Student: How does an antibody grip a mostly helical site where acidic side chains mingle with leucines and aromatic rings? That is the problem posed by this HdeA/HdeB family protein from Stappia.

The target is: MICRTMIAAATGLVLSASSLLAMPDASTMKRLETVAFYIGAIDHCRIDVETDRLEAYFLKYDALEPVTWGAVERAMSQGAFIRHQPGSSHCGLVERIMRAEGIID

The starting antibody Fv is: VH: EVQLVQSGAEVKKPGESLKISCKGSGYSFISLLLGWVRQMPGKGLEWMGMIYVEESKIRYSPSFQGQVTISADKSITTAYLQWSSLKASDTAMYYCARPRVWPDPSFFDPWGQGTLVTVSS VL: DIVMTQTPLSSPVTLGQPASISCRSSQSLLVSNGYNYLSWLQQRPGQPPRLLIYKVSNRFSGVPDRFSGSGAGTDFTLKISRVEAEDVGVYYCMQFLQLPITFGGGTKVEIK

The two are predicted to dock like this:
Amino acid sequence: MICRTMIAAATGLVLSASSLLAMPDASTMKRLETVAFYIGAIDHCRIDVETDRLEAYFLKYDALEPVTWGAVERAMSQGAFIRHQPGSSHCGLVERIMRAEGIID
Amino acid sequence: EVQLVQSGAEVKKPGESLKISCKGSGYSFISLLLGWVRQMPGKGLEWMGMIYVEESKIRYSPSFQGQVTISADKSITTAYLQWSSLKASDTAMYYCARPRVWPDPSFFDPWGQGTLVTVSS
Amino acid sequence: DIVMTQTPLSSPVTLGQPASISCRSSQSLLVSNGYNYLSWLQQRPGQPPRLLIYKVSNRFSGVPDRFSGSGAGTDFTLKISRVEAEDVGVYYCMQFLQLPITFGGGTKVEIK
């Protein structure tokens, strides 16, 4: 059985329907949740991050609604659950991700 | 210490243009988000819109879309509210305020002192 | 749009007596993270609004403990345990759950 799905011709269209107002698209939400997971580890990994750069990062991706922040906060809590040692391979990955996302230099 | 300082009171005639300002002092340039709120004489508060200054990303209230222009100059950490043609019904107090978004968007603090705009013949 | 409805419109109170202000939202302000996103503002005569309480019950820095907030979902209350002269003004509830940001119509607290 072949399922035919009509895909909009313009792949650049952002979700603008009133039912999805002020929400990032699905790929942006996945990115935000993934990065938030690693942000949850910055404290126990002893990675020095300016709060200002964290706020600016989420503003860049238009993450302004409490529903979006609810998902971010949950992801950070999940990332903080298992505490890793500074200098571990996990904390090295956290630092590399923070650098790759422009949150640290 | 974080402060929002607005431009002074304005007395204008219908049809004139106007641009009022809100300058953030003590703010980090990269995270400044500023909102505009109208209070008509004897009335309540109405959110007009907001701007993320660093990237000039703007969100308007539907009631104000097309009625005003919000803009910013990031080099001086300043947001603007602008009318191309004022009406008498634009007579109001205009506040800027900073929506807080870390760790979550929950409230406005601080508020500017307000700019009284009077539009009369 | 989320409509915010305040009652009463005016609350004349005797100094030292309590005041209670109700705010109802047209939609639940509860998010899946367990928080309700409802704030209270105070506007004294001739002054800009100032934040009193955020996320229902958290007093902002410098706000006296005679102010308290409660509620959940669609029904919220601001209480002033003993009204003082400096509490005269208009009180607004506010939501930032979704855009557009909306305010209640205001409740004027005045001394009788």
């Amino acid at each position: 059985m072949i399922c035919r799905t009509m895909i909009a011709a313009a792949t650049g269209l952002v979700l603008s329907a009133s039912s999805l107002l002020a929400m990032p698209d699905a790929s942006t939400m996945k990115r935000l949740e993934t990065v938030a997971f690693y942000i949850g580890a910055i404290d126990h990994c002893r990675i020095d991050v300016e709060t200002d750069r964290l706020e600016a990062y989420f503003l860049k991706y238009d993450a302004l609604e409490p529903v979006t922040w609810g998902a971010v906060e949950r992801a950070m809590s999940q990332g903080a659950f298992i505490r890793h040692q500074p200098g571990s391979s996990h904390c090295g990955l956290v630092e590399r991700i923070m650098r790759a996302e422009g949150i640290i230099d | 210490e974080v402060q929002l300082v607005q431009s002074g009171a304005e007395v204008k005639k219908p049809g004139e243009s106007l641009k009022i300002s809100c300058k953030g002092s003590g703010y980090s340039f990269i995270s400044l988000l500023l909102g505009w709120v109208r209070q008509m004489p004897g009335k309540g508060l109405e959110w007009m819109g907001m701007i993320y200054v660093e990237e000039s990303k703007i969100r308007y209230s539907p009631s104000f879309q097309g009625q005003v222009t919000i803009s910013a100059d990031k080099s001086i950490t300043t947001a603007y509210l602008q009318w191309s043609s004022l009406k008498a019904s634009d007579t109001a107090m205009y506040y800027c305020a900073r929506p807080r978004v870390w760790p979550d968007p929950s409230f406005f603090d601080p508020w500017g002192q307000g700019t009284l705009v009077t539009v009369s013949s | 749009d989320i409509v915010m409805t305040q009652t009463p419109l005016s609350s004349p109170v005797t100094l030292g007596q309590p005041a209670s202000i109700s705010c109802r939202s047209s939609q639940s302000l509860l998010v899946s993270n367990g928080y309700n996103y409802l704030s209270w503002l105070q506007q004294r005569p001739g002054q800009p609004p100032r934040l009193l309480i955020y996320k229902v019950s958290n007093r902002f820095s410098g706000v006296p403990d005679r102010f308290s907030g409660s509620g959940a979902g669609t029904d919220f209350t601001l209480k002033i345990s003993r009204v003082e002269a400096e509490d005269v003004g208009v009180y607004y509830c506010m939501q930032f759950l979704q855009l557009p940001i909306t305010f209640g119509g205001g409740t004027k607290v005045e001394i009788k």

Tutor: It has to suit both charged and oily surfaces. Every structure and every effect on binding here is a computational prediction, not a measurement. H: and L: mark the antibody's heavy and light chains, each numbered sequentially; residues without a prefix are the target's.

Student: What does H:S28->R + H:R98->Y do?

Tutor: It is predicted to diminish binding, so the start remains the running best. There, H:S28 hydrogen-bonds to D52 and H:R98 forms a salt bridge with E55. The candidate has no reliable placement, but tyrosine cannot supply that bridge's positive charge, a plausible cost.

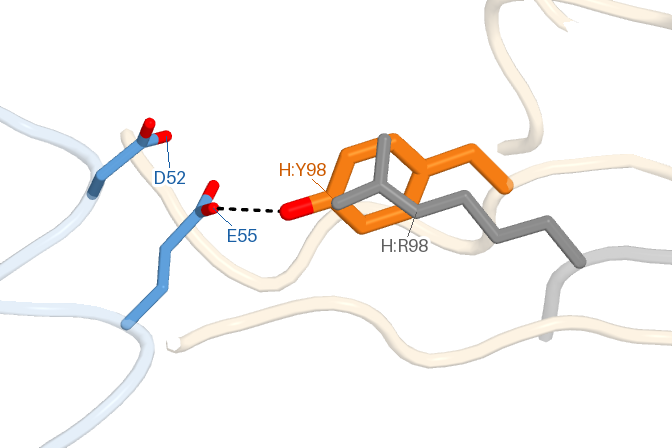
H:R98->Y beside D52 and E55, with the old side chain gray, the new one orange and target residues blue. Here and below, any dashes link polar atoms that lie close in one sampled model; the text counts only contacts that most of the models share.

Student: And H:S31->G + H:E55->A?

Tutor: That is expected to hurt, and is dropped. H:S31 hydrogen-bonds to D52 and rests against the target's E55, while H:E55 only grazes K60. The new arrangement is uncertain, though losing the serine hydroxyl may matter.

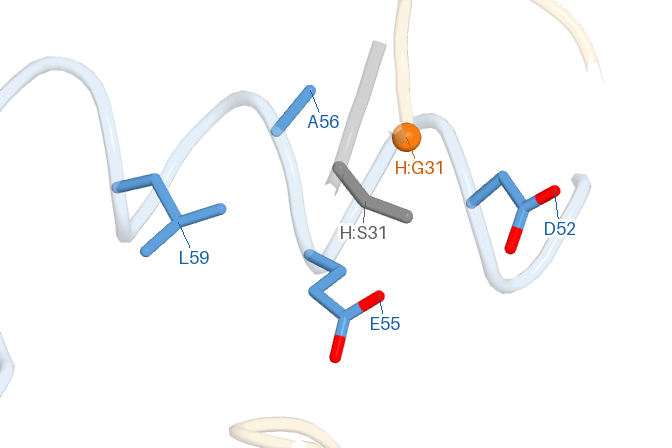
H:S31->G with D52, E55, A56 and L59.

Student: What about H:S28->G + H:R98->K + L:N33->D + L:L99->T?

Tutor: This candidate is predicted to bind worse and is set aside. It alters the partners of D52, E55 and E73, plus a faint contact with L21 and E65. Aspartate might repel E73 where L:N33 offers a hydrogen bond, but without a trustworthy structure that is only inference.

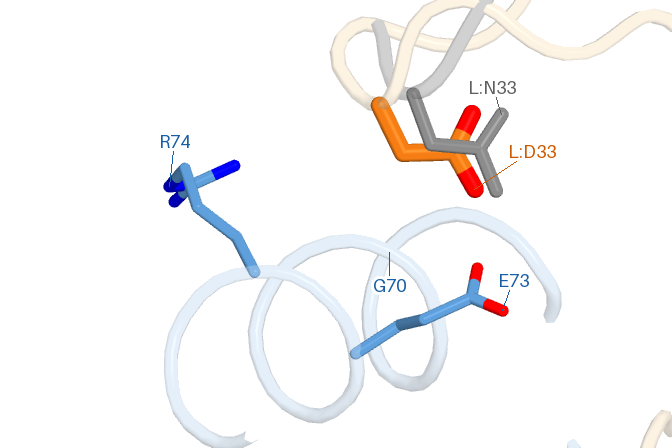
L:N33->D with G70, E73 and R74.

Student: How does H:Y52->D + H:D104->T + L:F96->M + L:L99->F fare?

Tutor: It is predicted to bind far worse, so the start stays. Originally H:Y52 lies against L59 and H:D104 against W69, while both light-chain positions hardly engage. The new contacts are unresolved; putting a charge beside oily L59 is one suspect.

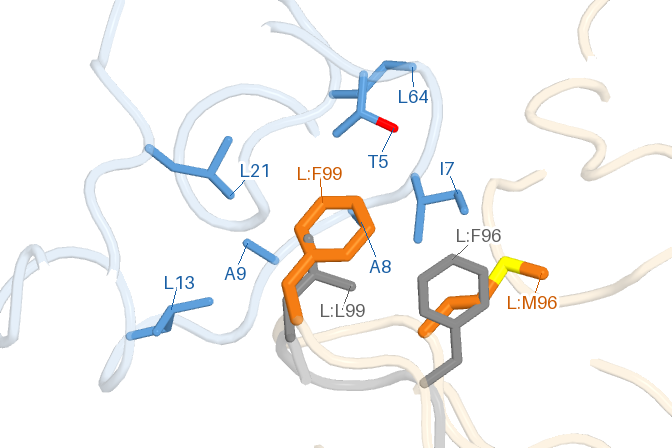
L:L99->F + L:F96->M with target residues including L13, L21 and L64.

Student: And H:W102->L + L:S32->Q?

Tutor: The pair is predicted to be harmful and is not kept. H:W102 nestles among T51, L54, E55, F58 and M76, whereas L:S32 has no steady partner. Leucine may cover that patch poorly, although no dependable pose shows it.

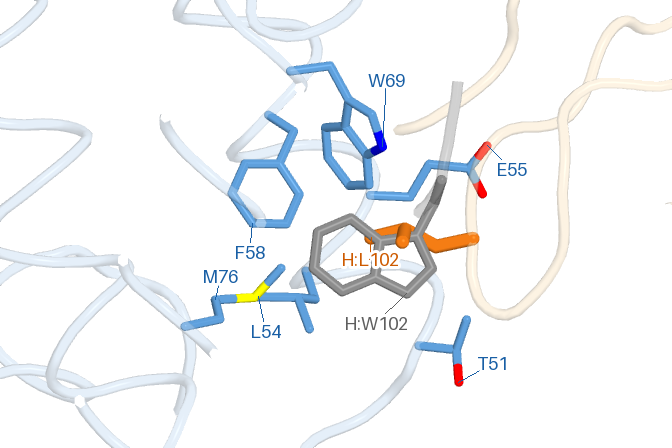
H:W102->L among L54, F58, W69 and M76.

Student: What comes of H:P103->I + H:D104->Y?

Tutor: Predicted binding is about the same, leaving the running best unchanged. Both old residues touch W69, the proline only lightly. In a shifted pose, H:I103 meets L54 and H:Y104 hydrogen-bonds to T51, but H:W102 loses those same partners. The gains and losses seem to cancel.

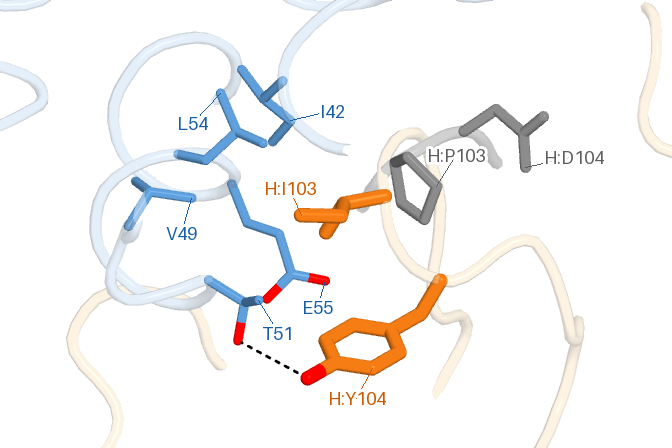
H:P103->I + H:D104->Y near T51 and L54, with the old binder laid onto the new pose.

Student: How about L:S32->E + L:N33->Y?

Tutor: It is predicted to be harmless but no real improvement, so it is not adopted. Tyrosine trades the hydrogen bond to E73 for packing against E73 and R74, apparently an even exchange. The glutamate merely brushes G70 and R74.

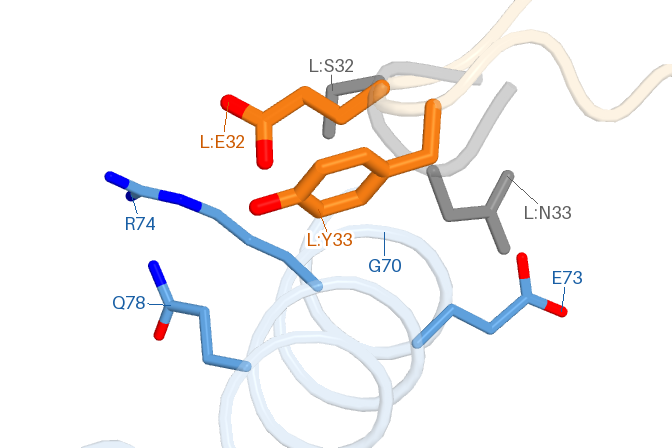
L:N33->Y + L:S32->E near G70, E73 and R74, with the old binder laid onto the new pose.

Student: And H:E54->G + H:W102->F?

Tutor: Together they are expected to hurt, and the start stands. H:E54 has no consistent target contact, while H:W102 occupies the patch around F58. Phenylalanine is smaller and glycine may loosen its loop, but the complex is too uncertain to explain the result, and neither change is isolated.

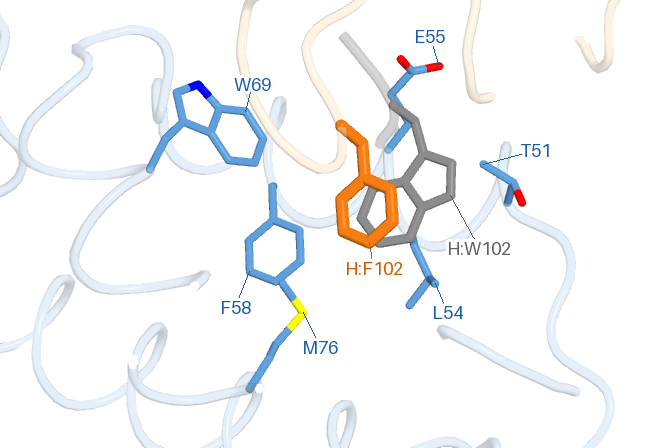
H:W102->F among L54, F58, W69 and M76.

Student: What of H:S28->Y + H:I30->Q + H:P105->M + L:V31->L?

Tutor: This set is predicted to diminish binding and is discarded. It replaces H:S28 at D52, H:I30 against R53 and A56, and H:P105 against W69; L:V31 has no regular partner. Losing proline could relax the heavy chain's third binding loop, though the new geometry is unknown.

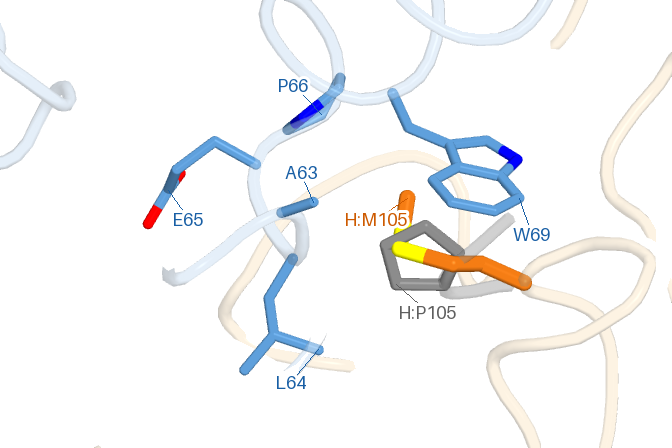
H:P105->M with L64, P66 and W69.

Student: And H:Y52->V + H:R59->W?

Tutor: That is predicted to be very harmful, so neither is kept. It removes the ring against L59 and the positive charge paired with D62. Either loss could matter, and the candidate cannot be placed with confidence.

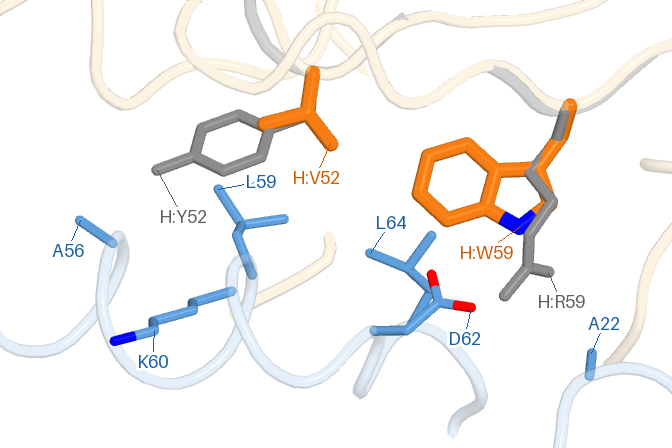
H:R59->W + H:Y52->V near L59, K60 and D62, with the variant laid onto the earlier design's pose.

Student: What about H:Y52->W + H:D104->S?

Tutor: It is predicted to bind better and becomes the running best. The larger ring keeps L59 and reaches K60. H:S104 gives up aspartate's contact with W69 and hydrogen-bonds to E73. Elsewhere, the backbones of H:I30 and H:S31 gain hydrogen bonds to D52, while H:K57 loses its bond to K60. Broader packing and less negative charge may both contribute.

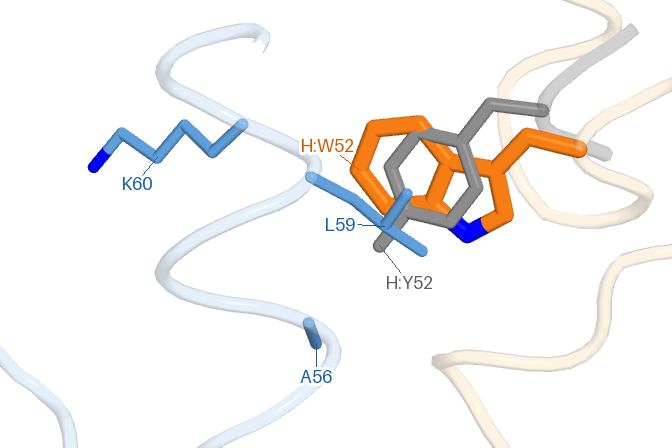
H:Y52->W with A56, L59 and K60.

Student: From there, what does H:P99->I + H:W102->F do?

Tutor: It is predicted to boost binding, and both changes carry forward. H:F102 keeps L54, E55 and F58, exchanges I39, T51 and M76 for W69, and hydrogen-bonds through its backbone to E55, as does H:V101. H:S104 lets go of E73. Neither residue at H:99 steadily touches the target, but replacing proline may let the loop settle differently. Since the same phenylalanine appears in an earlier losing pair, its value may depend on its company.

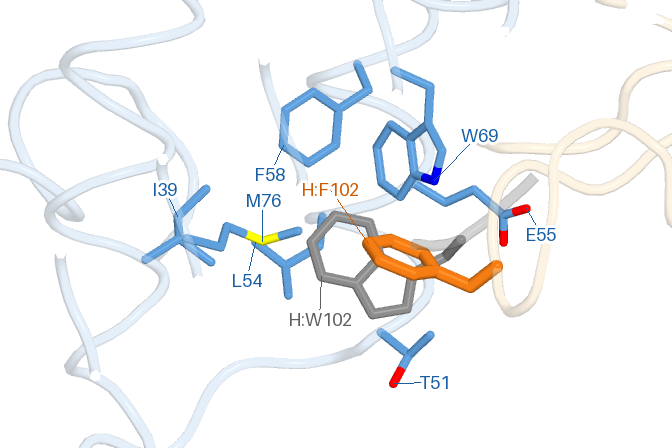
H:W102->F with L54, E55, F58 and W69.

Student: And H:F107->I + L:Y35->N + L:F96->Y + L:L97->F?

Tutor: These are expected to help, giving a new running best. L:N35 hydrogen-bonds to E73 where tyrosine simply leans on it. L:Y96 replaces packing against L64 with a hydrogen bond to its backbone, and touches P66. L:F97 has less contact with P66 than the leucine, and H:107 has no steady partner either way. The new polar bonds are plausible contributors, though none is tested alone.

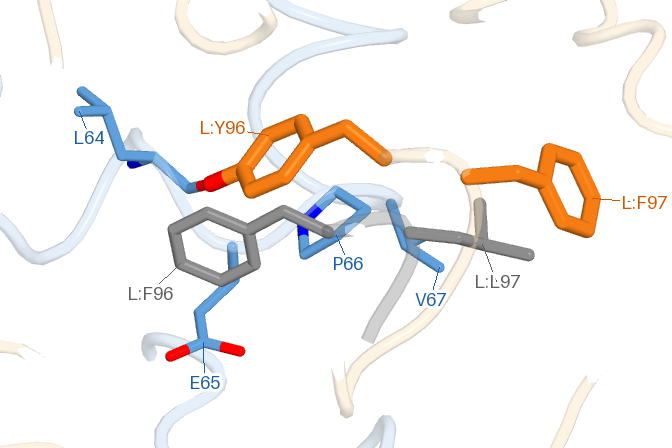
L:F96->Y + L:L97->F with L64, E65, P66 and V67.

Student: How about H:V101->L + H:F102->S + L:N33->D + L:Y96->F?

Tutor: This candidate is predicted to bind far worse, so the running best holds. H:L101 keeps valine's partners, but H:S102 retains only E55, abandoning L54, F58, W69 and M76. L:D33 loses the hydrogen bonds to G70 and E73 and puts like charges together. L:F96 lacks the hydroxyl for L64's backbone. Several costs probably add up.

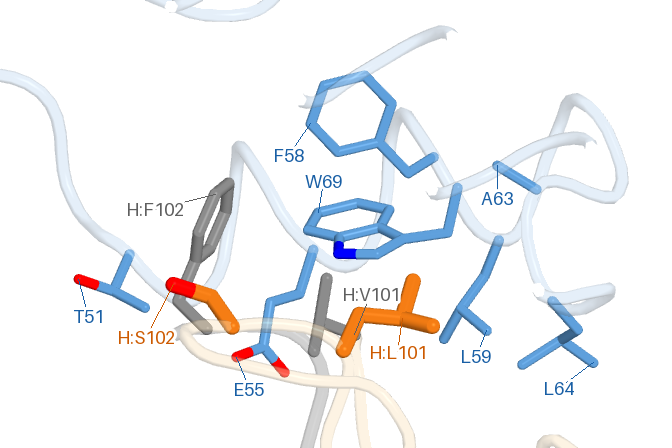
H:V101->L + H:F102->S with E55, F58, L59, L64 and W69.

Student: And H:I30->K + H:V101->K?

Tutor: They are predicted to diminish binding and are not retained. H:K30 keeps its backbone bond to D52 but loses packing on D52, R53 and A56. H:K101 touches L64 and bonds to E55 through its backbone, yet gives up F58, L59 and W69. Although H:R59 gains a salt bridge to D62, H:R98 and H:S31 lose their bonds to E55. Nearby acids apparently do not make lysine a substitute for nonpolar packing.

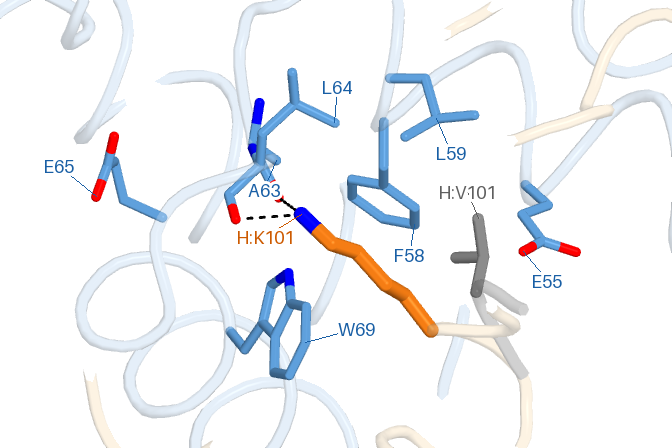
H:V101->K with E55, F58, L59, L64 and W69.

Student: Which design comes out best overall?

Tutor: The one carrying H:Y52->W + H:P99->I + H:W102->F + H:D104->S + H:F107->I + L:Y35->N + L:F96->Y + L:L97->F. It is predicted to bind far better than the start, with moderate confidence in its modelled interface.

Its sequence is: VH: EVQLVQSGAEVKKPGESLKISCKGSGYSFISLLLGWVRQMPGKGLEWMGMIWVEESKIRYSPSFQGQVTISADKSITTAYLQWSSLKASDTAMYYCARIRVFPSPSIFDPWGQGTLVTVSS VL: DIVMTQTPLSSPVTLGQPASISCRSSQSLLVSNGNNYLSWLQQRPGQPPRLLIYKVSNRFSGVPDRFSGSGAGTDFTLKISRVEAEDVGVYYCMQYFQLPITFGGGTKVEIK

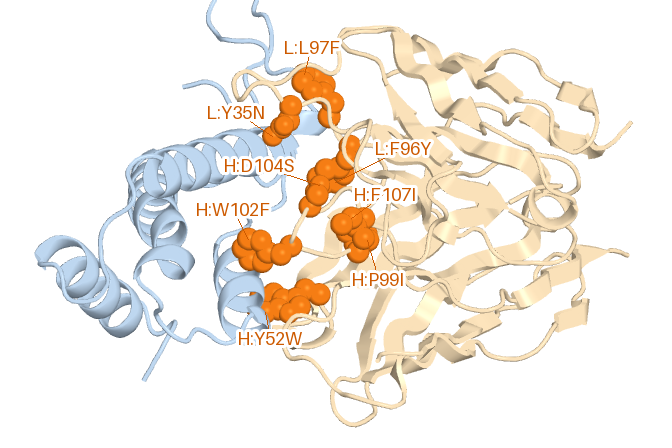
The whole final complex, target pale blue and binder pale orange, with side chains that differ from the start as orange spheres.

Student: So what does this target want from a binder?

Tutor: The predictions favor a nonpolar center: H:V101 against F58, L59, L64 and W69, an aromatic ring at H:102 reaching L54, F58 and M76, and H:P105 against L64 and W69. A broad aromatic at H:52 covers A56, L59 and K60, with nonpolar H:I30 by R53 and A56.

Around that center, they favor hydrogen-bond donors and well-placed positive charges. H:S31 serves D52 and E55, H:R98 pairs with E55, H:K57 with D62, and H:R59 with E65. L:N33, L:N35, L:Y37 and L:K55 surround E73, while L:Y96 bonds to L64's backbone.

They disfavor candidates that put an acid beside E73, strip the ring from H:52 or H:102, replace those arginines, or insert lysine at H:30 and H:101. Because the changes come in groups, each single-position preference remains an inference.